Interviewer: The target is the Mut7-C RNAse domain-containing protein from a Candidatus Bathyarchaeota archaeon: MGDPSFILDGMLGSLARWLRIAGYDSIYYRGLDDNLLLVEIMSFSRIMLTRDRELFQRSQKLGLRSMYLESEEVKVQLSHLKTELGVELSATNSRCPRCNGSLRKTPKADVQDLVPAESFNAFDEFWVCGTCSRAYWKGSHWEKIRETLDST

The starting antibody Fv, numbered sequentially along each chain, is: VH: QVQLQESGPGLVKPSETLSLTCTVSGGSKSINDADWGWIRQPPGKGLEWIGSIDEFGFQEYNPSLKSRVTISVDTSKNQFSLKMNSMTAADTAVYYCARESEGTVSARQQAGNLPIDYWGQGTLVTVSS VL: QSALTQPPSVSGAPGQRVAISCTGSSANLSPVFDVHWYQQLPRTAPKLLIYGKNLNSSGVPDRFSGSQSGTSASLVITGLQPEDEADYFCQSWDKGLNAEVFGTGTKVTVL

In silico complex, binder last:
Amino acid sequence: MGDPSFILDGMLGSLARWLRIAGYDSIYYRGLDDNLLLVEIMSFSRIMLTRDRELFQRSQKLGLRSMYLESEEVKVQLSHLKTELGVELSATNSRCPRCNGSLRKTPKADVQDLVPAESFNAFDEFWVCGTCSRAYWKGSHWEKIRETLDST
Amino acid sequence: QVQLQESGPGLVKPSETLSLTCTVSGGSKSINDADWGWIRQPPGKGLEWIGSIDEFGFQEYNPSLKSRVTISVDTSKNQFSLKMNSMTAADTAVYYCARESEGTVSARQQAGNLPIDYWGQGTLVTVSS
Amino acid sequence: QSALTQPPSVSGAPGQRVAISCTGSSANLSPVFDVHWYQQLPRTAPKLLIYGKNLNSSGVPDRFSGSQSGTSASLVITGLQPEDEADYFCQSWDKGLNAEVFGTGTKVTVL
């Protein structure tokens, strides 16, 4: 009943990061063979995203929810997901793009040692990942992110 | 395969700014889906992470260096750069550019740190009058 | 003090087993952070050897293996060969320092 969650194969690392920014629980899976990947997916209720036709066909035979992505371009991939799955793509309740963890709004005083000095001085609002402790803020790079998601 | 090539001066005077560029080639024309980093190694010593940046512009820096380091990305040129101000003799080292790729974990948990799966060949930077 | 401590050197004869420890703390060796290992042959750049605690990088033979438990990690080389003579570094993230940290490095000597 909640938002969909994803598992992405090793060709889709950028898409995984974009889905996390859009607020979706997304696991990027690299370095294991296809059989081990399918076993991991069967253990969890996730939609598999792949550019590997054979892996897609095997997942369909196993009755797994999966989607084959023809394009290498992340904006096309995001648009395809929006069309096929009805997902909303906005940068409002993002997850950590690095590790998929939850972001918590954190007092500025507590992030001074976590962010570059220029960013600390220029901004007042920060979010910290509860899993990996990385910090984020809404600078000019955030505006580019928002514009990219809006254009899909 | 991805190839990384450092370029920049091999000699820098004390108090000056080091500027290095890494050119990414050998594959996709985009530097998406990875973090890009700089690591240094003083002669005969160990490895020290300087900092990293991703395609979105999120930066992380070694706290001991963060006051004088800037890393930037130019995705249109498949390049990323390091600027380090106020160089001293202690900054003499081989500087490596690097790709930090997302590692694998179980489907329950994604690791919070990335392996460095590609290294440049390194460039020696000497700080001397 | 380095956040990840390794022995300065280990040695073995060809065919033997050597192990390299990497000792840290709960701030850097925990279930959230993977240990990665790098091999640096003389006068070359490091290369990724083991990632994700125990996964061999492409082209790395099975005689190299990694493990991680508690606040410690280990790289084991079995069937030691002359070409394994190199420096080996572990690496993780340190939550307290907020930095990527490398181990102090271990020189492997093949006798």

Designer: The structures and binding changes are all computed predictions, unconfirmed by measurement.

Interviewer: Do VH F58S and R108I together weaken predicted binding?

Designer: Yes, severely. In the starting template, VH Phe58 in CDR-H2 lies against target Tyr136, His141 and Trp142, while VH Arg108 in CDR-H3 rests on target Phe44. The mutant has no reliable pose. Losing the aromatic ring or the long arginine could be responsible.

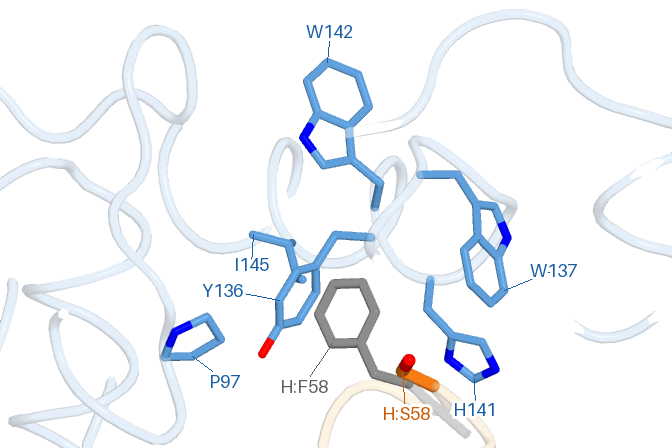
VH F58S near target Tyr136, His141 and Trp142, with the old side chain gray, the new one orange and target residues blue. In every panel, a dashed line is a polar contact in that particular model; the discussion ignores those that don't recur across predictions.

Interviewer: Do VH D35G and F56W, with VL K95I, hurt binding?

Designer: Yes, they are predicted to hurt it badly, and the pose cannot be placed with confidence. VH Asp35 in CDR-H1 forms salt bridges with target Arg17 and Arg98, which glycine cannot do. VH Phe56 fits against target Arg17, Trp18, Ile21, Pro97 and Ile145, where tryptophan may be too large. VL Lys95 touches target Ser133. The blame cannot be divided.

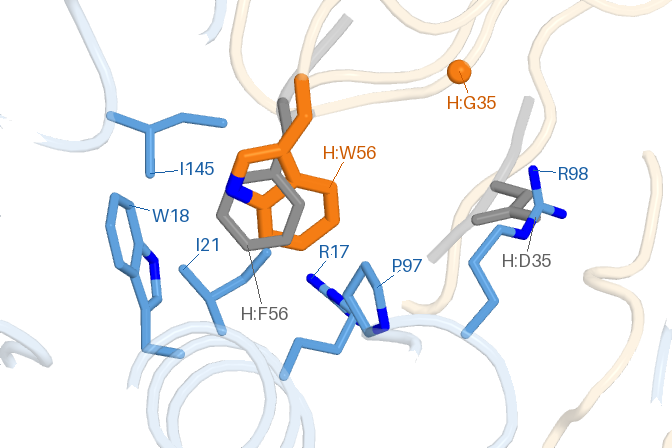
VH F56W and D35G with target Arg17, Trp18, Ile21, Pro97, Arg98 and Ile145.

Interviewer: Do VH S101L, T104P and Q110R, all in CDR-H3, compromise binding relative to the template?

Designer: Yes, in the prediction they do. VH Pro104 gains contact with target Arg30, but VH Leu101 loses serine's hydrogen bond to it. VH Gln110 hydrogen-bonds to target Arg20 and the Tyr28 backbone; arginine gives that up and sits near target Arg46, a plausible source of repulsion.

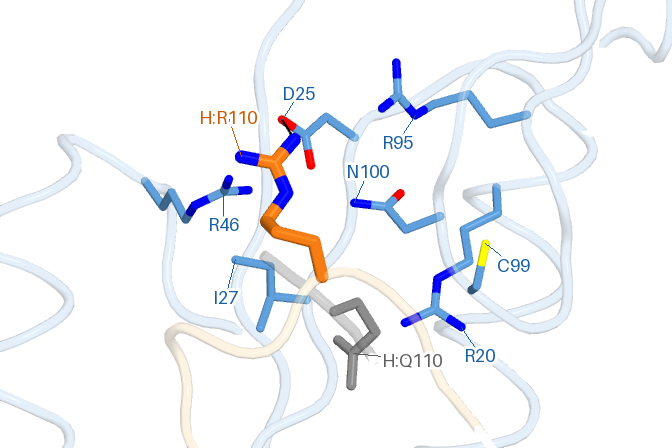
VH Q110R with target Arg20, Ile27, Arg46 and Cys99.

Interviewer: Does VH T104Q favour binding or disfavour it?

Designer: Neither, the prediction suggests, so the template stays. Threonine only grazes target Arg30 and glutamine finds no lasting partner, so there seems little to lose.

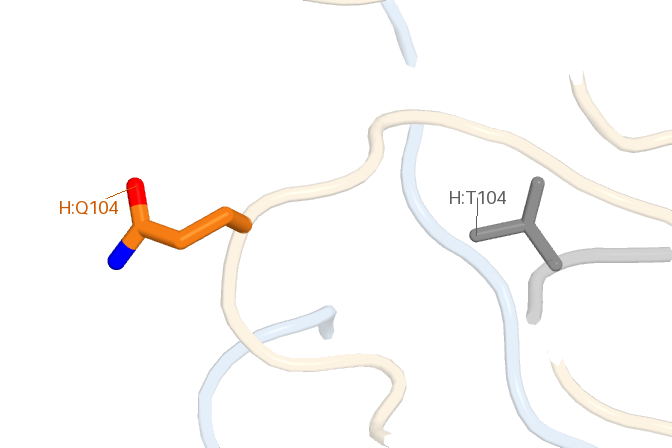
VH T104Q, with the old binder overlaid on the new pose and no target residue close enough to draw.

Interviewer: Up, down or flat: how does VH A107S affect predicted binding?

Designer: Up, and this mutant becomes the template. Alanine contacts target Phe44, whereas serine merely brushes target Tyr29, which hardly explains the gain. Elsewhere, VH Gln110 settles against target Arg20 and VL Asn98 hydrogen-bonds to the backbone of target Leu114, so the benefit may be indirect.

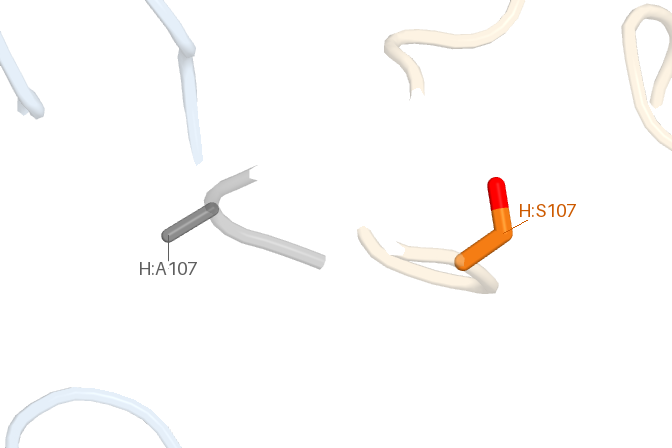
VH A107S, with the old binder overlaid on the new pose and no target residue close enough to draw.

Interviewer: Is VH E102F beneficial, detrimental or neutral?

Designer: Neutral in the prediction, and it is not kept. The glutamate now forms a salt bridge with target Arg30. Phenylalanine trades that for packing against target Gly13, Ser14 and Arg17, plus a backbone hydrogen bond to target Tyr28. The exchange appears roughly even.

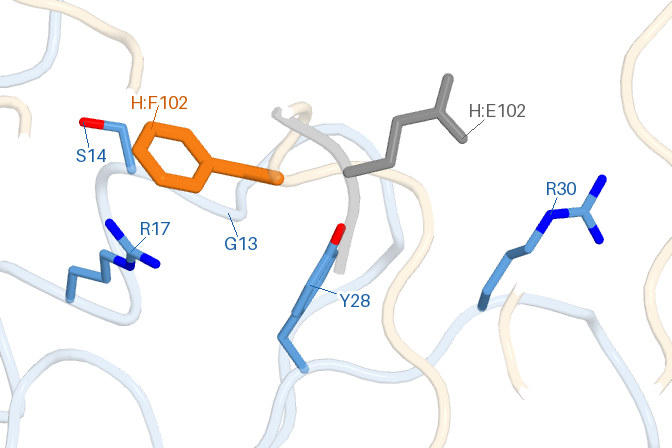
VH E102F with target Gly13, Ser14, Arg17, Tyr28 and Arg30.

Interviewer: Does combining VH E102F with VH E55Q and V105T weaken binding?

Designer: No, it is predicted to strengthen it, and all three enter the template. VH Gln55 in CDR-H2 keeps the hydrogen bond to target Ser14 and lies against Ser14 and Arg17, replacing a salt bridge to Arg17. VH Phe102 only skims target Tyr28 and Arg30 here, and VH Thr105 touches target Tyr29 less than valine does. These contacts offer no clear explanation. Since E102F alone is neutral, the other substitutions or the combination probably matter.

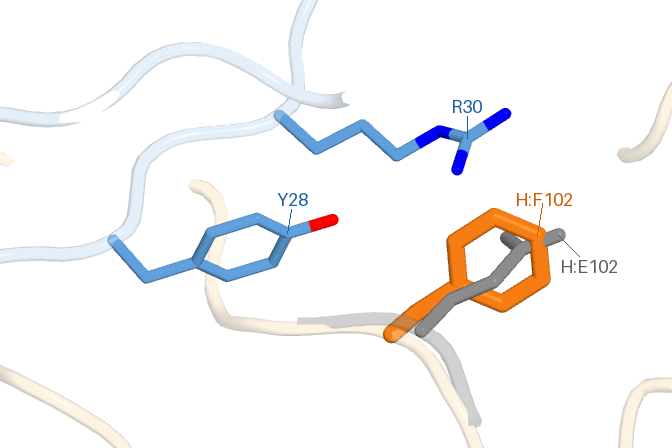
VH E102F with target Tyr28 and Arg30.

Interviewer: Do VH F58L, G112K and L114M hurt binding?

Designer: Yes, they lower predicted binding. VH Leu58 keeps target Tyr136, Trp137 and His141 but loses Trp142. In CDR-H3, VH Lys112 retains the backbone hydrogen bond to target Arg134 and reaches target Cys132, which VL Phe33 loses. VH Met114 gains target Arg98. Poorer aromatic packing or crowding by the lysine could outweigh the gains.

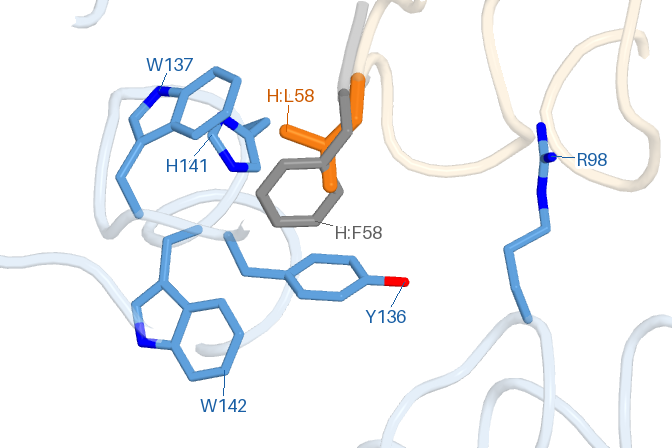
VH F58L with target Arg98, Tyr136, Trp137, His141 and Trp142.

Interviewer: Does VH S101L alone compromise binding relative to the template?

Designer: Yes, it is expected to. Serine has no steady partner in this template, and leucine adds contact with target Arg30. Yet VH Phe58 shifts from target Trp137 towards Ile145, so the added bulk may disturb how the binder sits. A new contact need not be an improvement.

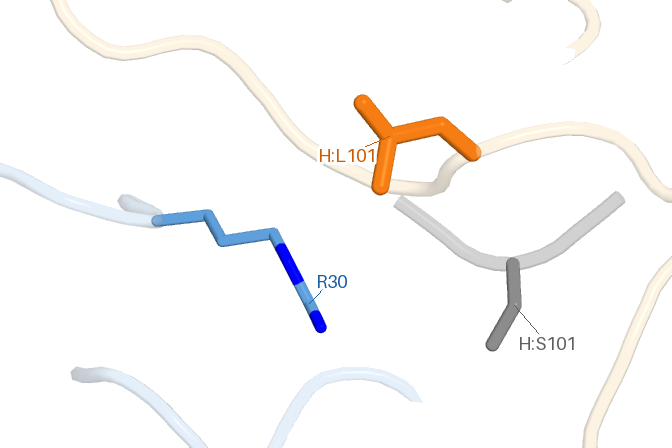
VH S101L with target Arg30.

Interviewer: Does VH S101G favour binding or disfavour it?

Designer: Neither, as modelled, so serine stays. Both residues lack a lasting target contact, although VH Ser28 gains a hydrogen bond to target Glu72 in the mutant. Taken with the leucine result, this suggests that smallness matters more here than the hydroxyl.

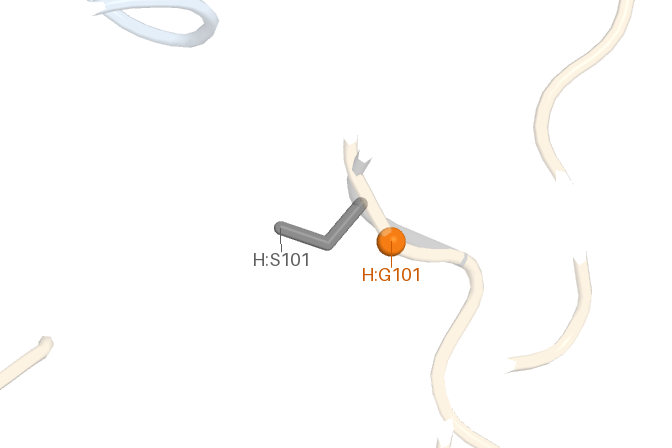
VH S101G, with no target residue close enough to draw.

Interviewer: Up, down or flat for VH F56L, G57N and G103A?

Designer: Down, by prediction. VH Leu56 holds target Arg17 and Trp18 but loses Ile21, Pro97 and Ile145, and VH Gln55 loses its hydrogen bond to target Ser14. The residues replacing the glycines stay marginal. An underfilled hydrophobic patch is a likely cause, though removing glycines may also strain the loops.

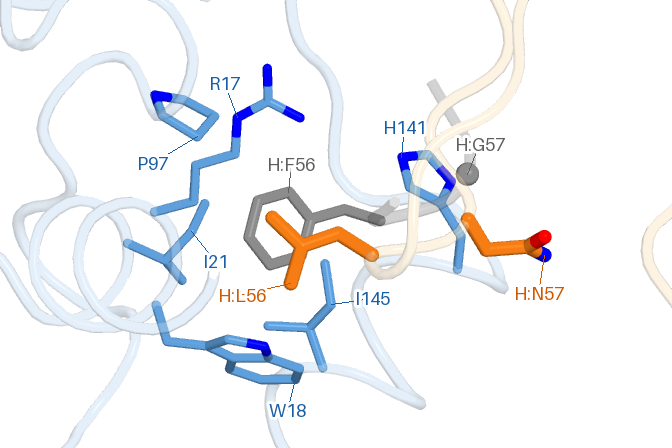
VH F56L and G57N with target Arg17, Trp18, Ile21, Pro97, His141 and Ile145.

Interviewer: Which label fits VH F102L and T104Q with VL N98H: beneficial, detrimental or neutral?

Designer: Neutral is the prediction, leaving the template unchanged. VH Leu102 fits against target Gly13, Arg17 and Tyr28 more closely than phenylalanine does, and VH Gln104 also meets Tyr28. VL His98 in CDR-L3 keeps touching target Leu114 and adds Ser133, but loses the hydrogen bond to the Leu114 backbone. Gains and losses may cancel.

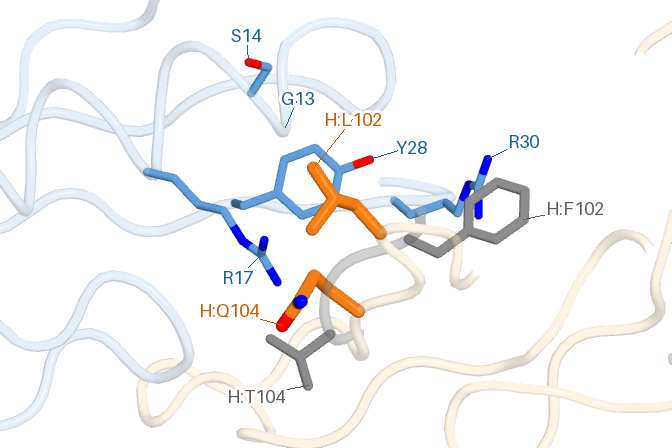
VH F102L and T104Q with target Gly13, Ser14, Arg17, Tyr28 and Arg30.

Interviewer: Do VH N32D, D54Y and Y61I weaken binding?

Designer: Yes, according to the prediction. VH Asp54 in CDR-H2 forms a salt bridge with target Arg98, and tyrosine offers packing without the complementary charge. VH Ile61 loses tyrosine's contact with target Pro116. Either loss could matter, while VH position 32 has no steady partner before or after.

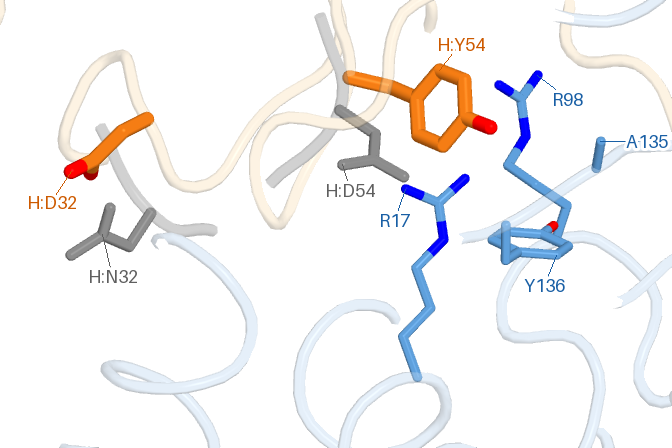
VH D54Y and N32D with target Arg17, Arg98, Ala135 and Tyr136.

Interviewer: Do VH Q55E, F56L and Q59T hurt binding?

Designer: Yes, predicted binding falls. VH Glu55 makes the same contacts as glutamine, and VH Thr59 gives up only faint ones. VH Leu56 now reaches target Trp18, Ile21 and Pro97 but misses Arg17 and Ile145. Leucine again covers only part of phenylalanine's patch, which makes it a suspect, though it is never tested alone.

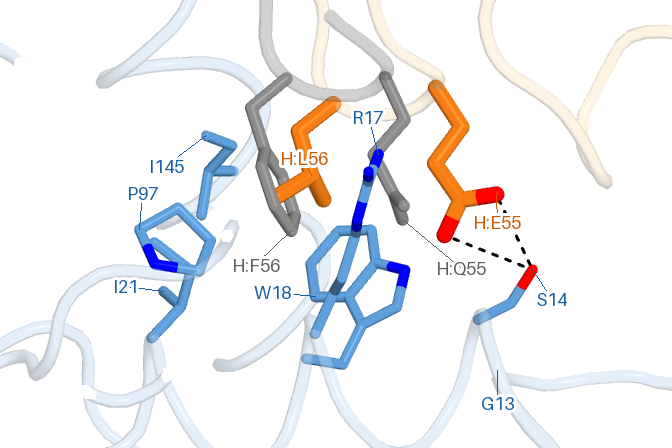
VH F56L and Q55E with target Gly13, Ser14, Arg17, Trp18, Ile21, Pro97 and Ile145.

Interviewer: Do VH Q55T, G103L and T104I compromise binding relative to the template?

Designer: Yes, the modelled binding is weaker. The shorter VH Thr55 loses the hydrogen bond to target Ser14, while VH Leu103 and Ile104 only graze target Tyr28 and Arg30. VH Phe58 also loses target Tyr136 and Trp142, and VH Tyr61 leaves target Pro116, suggesting a looser CDR-H2 overall.

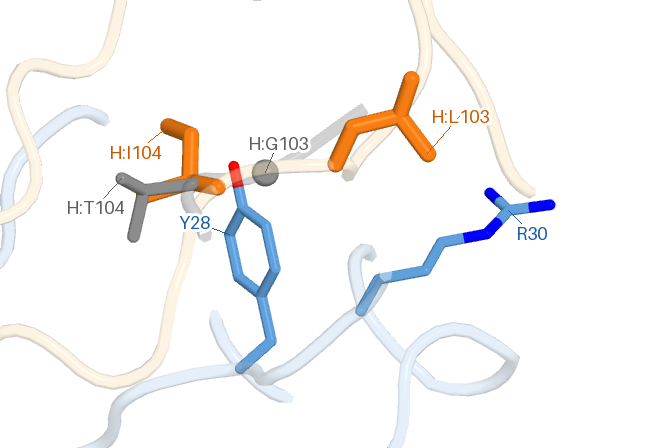
VH T104I and G103L with target Tyr28 and Arg30.

Interviewer: Do VH L114D and VL N56R favour binding or disfavour it?

Designer: They favour it in the prediction, and both join the template. VH Leu114 scarcely reaches target Arg17, whereas aspartate forms salt bridges with Arg17 and Arg98. VL position 56 in CDR-L2 has no steady target contact either way. Matching the target's positive charge is the likelier explanation, although the substitutions are not separated.

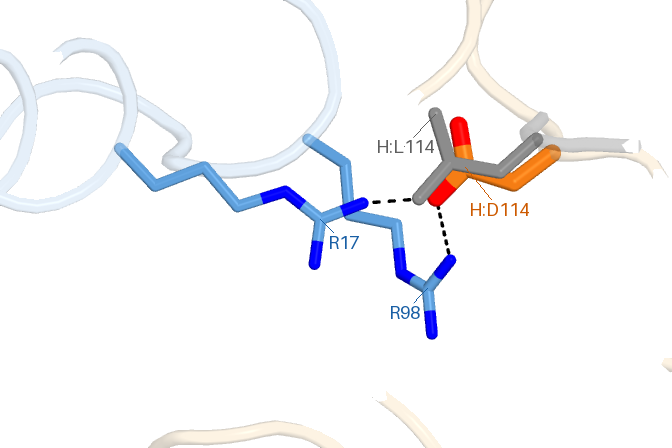
VH L114D with target Arg17 and Arg98.

Interviewer: Up, down or flat for VH F56G and R108S with VL V32G?

Designer: Down, and the predicted pose shifts. VH Gly56 abandons the hydrophobic patch, making only a backbone hydrogen bond to target Thr148. VH Ser108 loses arginine's salt bridge to target Glu40 and its contact with Phe44. VL Gly32 in CDR-L1 loosens from target Thr131 and Cys132. VH Phe58 leaves target Tyr136, Trp137 and His141 for Arg17 and Pro97, perhaps filling the vacated space.

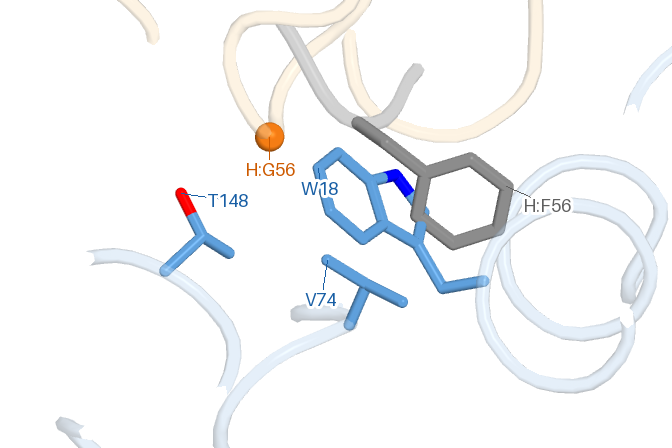
VH F56G with target Trp18, Val74 and Thr148, the old binder overlaid on the new pose.

Interviewer: Which design is best overall?

Designer: The template carrying VH E55Q, E102F, V105T, A107S and L114D with VL N56R. Its predicted binding is far better than the start's, and its modelled interface is confident. The sequence is: VH: QVQLQESGPGLVKPSETLSLTCTVSGGSKSINDADWGWIRQPPGKGLEWIGSIDQFGFQEYNPSLKSRVTISVDTSKNQFSLKMNSMTAADTAVYYCARESFGTTSSRQQAGNDPIDYWGQGTLVTVSS VL: QSALTQPPSVSGAPGQRVAISCTGSSANLSPVFDVHWYQQLPRTAPKLLIYGKNLRSSGVPDRFSGSQSGTSASLVITGLQPEDEADYFCQSWDKGLNAEVFGTGTKVTVL

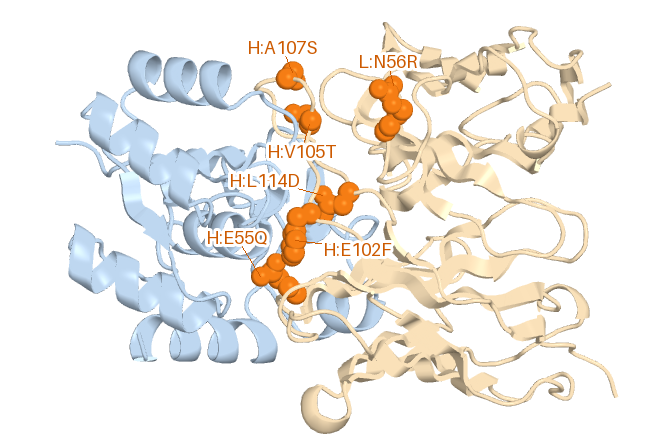
The final complex, with the target pale blue, the binder pale orange and side chains that differ from the start as orange spheres.

Interviewer: What does this target want from a binder?

Designer: The predictions favour acidic side chains around target Arg17, Arg98 and Arg134, supplied by VH Asp35, Glu60, Glu100 and Asp114. They also favour phenylalanine at VH 56, against target Trp18, Ile21, Pro97 and Ile145, and at VH 58, against target Tyr136, Trp137, His141 and Trp142.

Around that core, the favoured design has VH Gln55 hydrogen-bonding to target Ser14, VH Gln110 to target Arg20 and Tyr28, and VH Arg108 pairing with target Glu40. VH Tyr61 covers target Pro116, while VL Val32, Phe33 and Trp93 lie along target Thr131, Cys132 and Arg134. Serine is preferred to alanine at VH 107, and VH 102 and 104 tolerate some variety.

Avoid leucine at VH 101, where small residues fare better. The predictions also argue against replacing either CDR-H2 phenylalanine, removing VH Asp35 or Asp54, or putting a positive charge at VH 110, though those warnings come from mutants with several substitutions at once.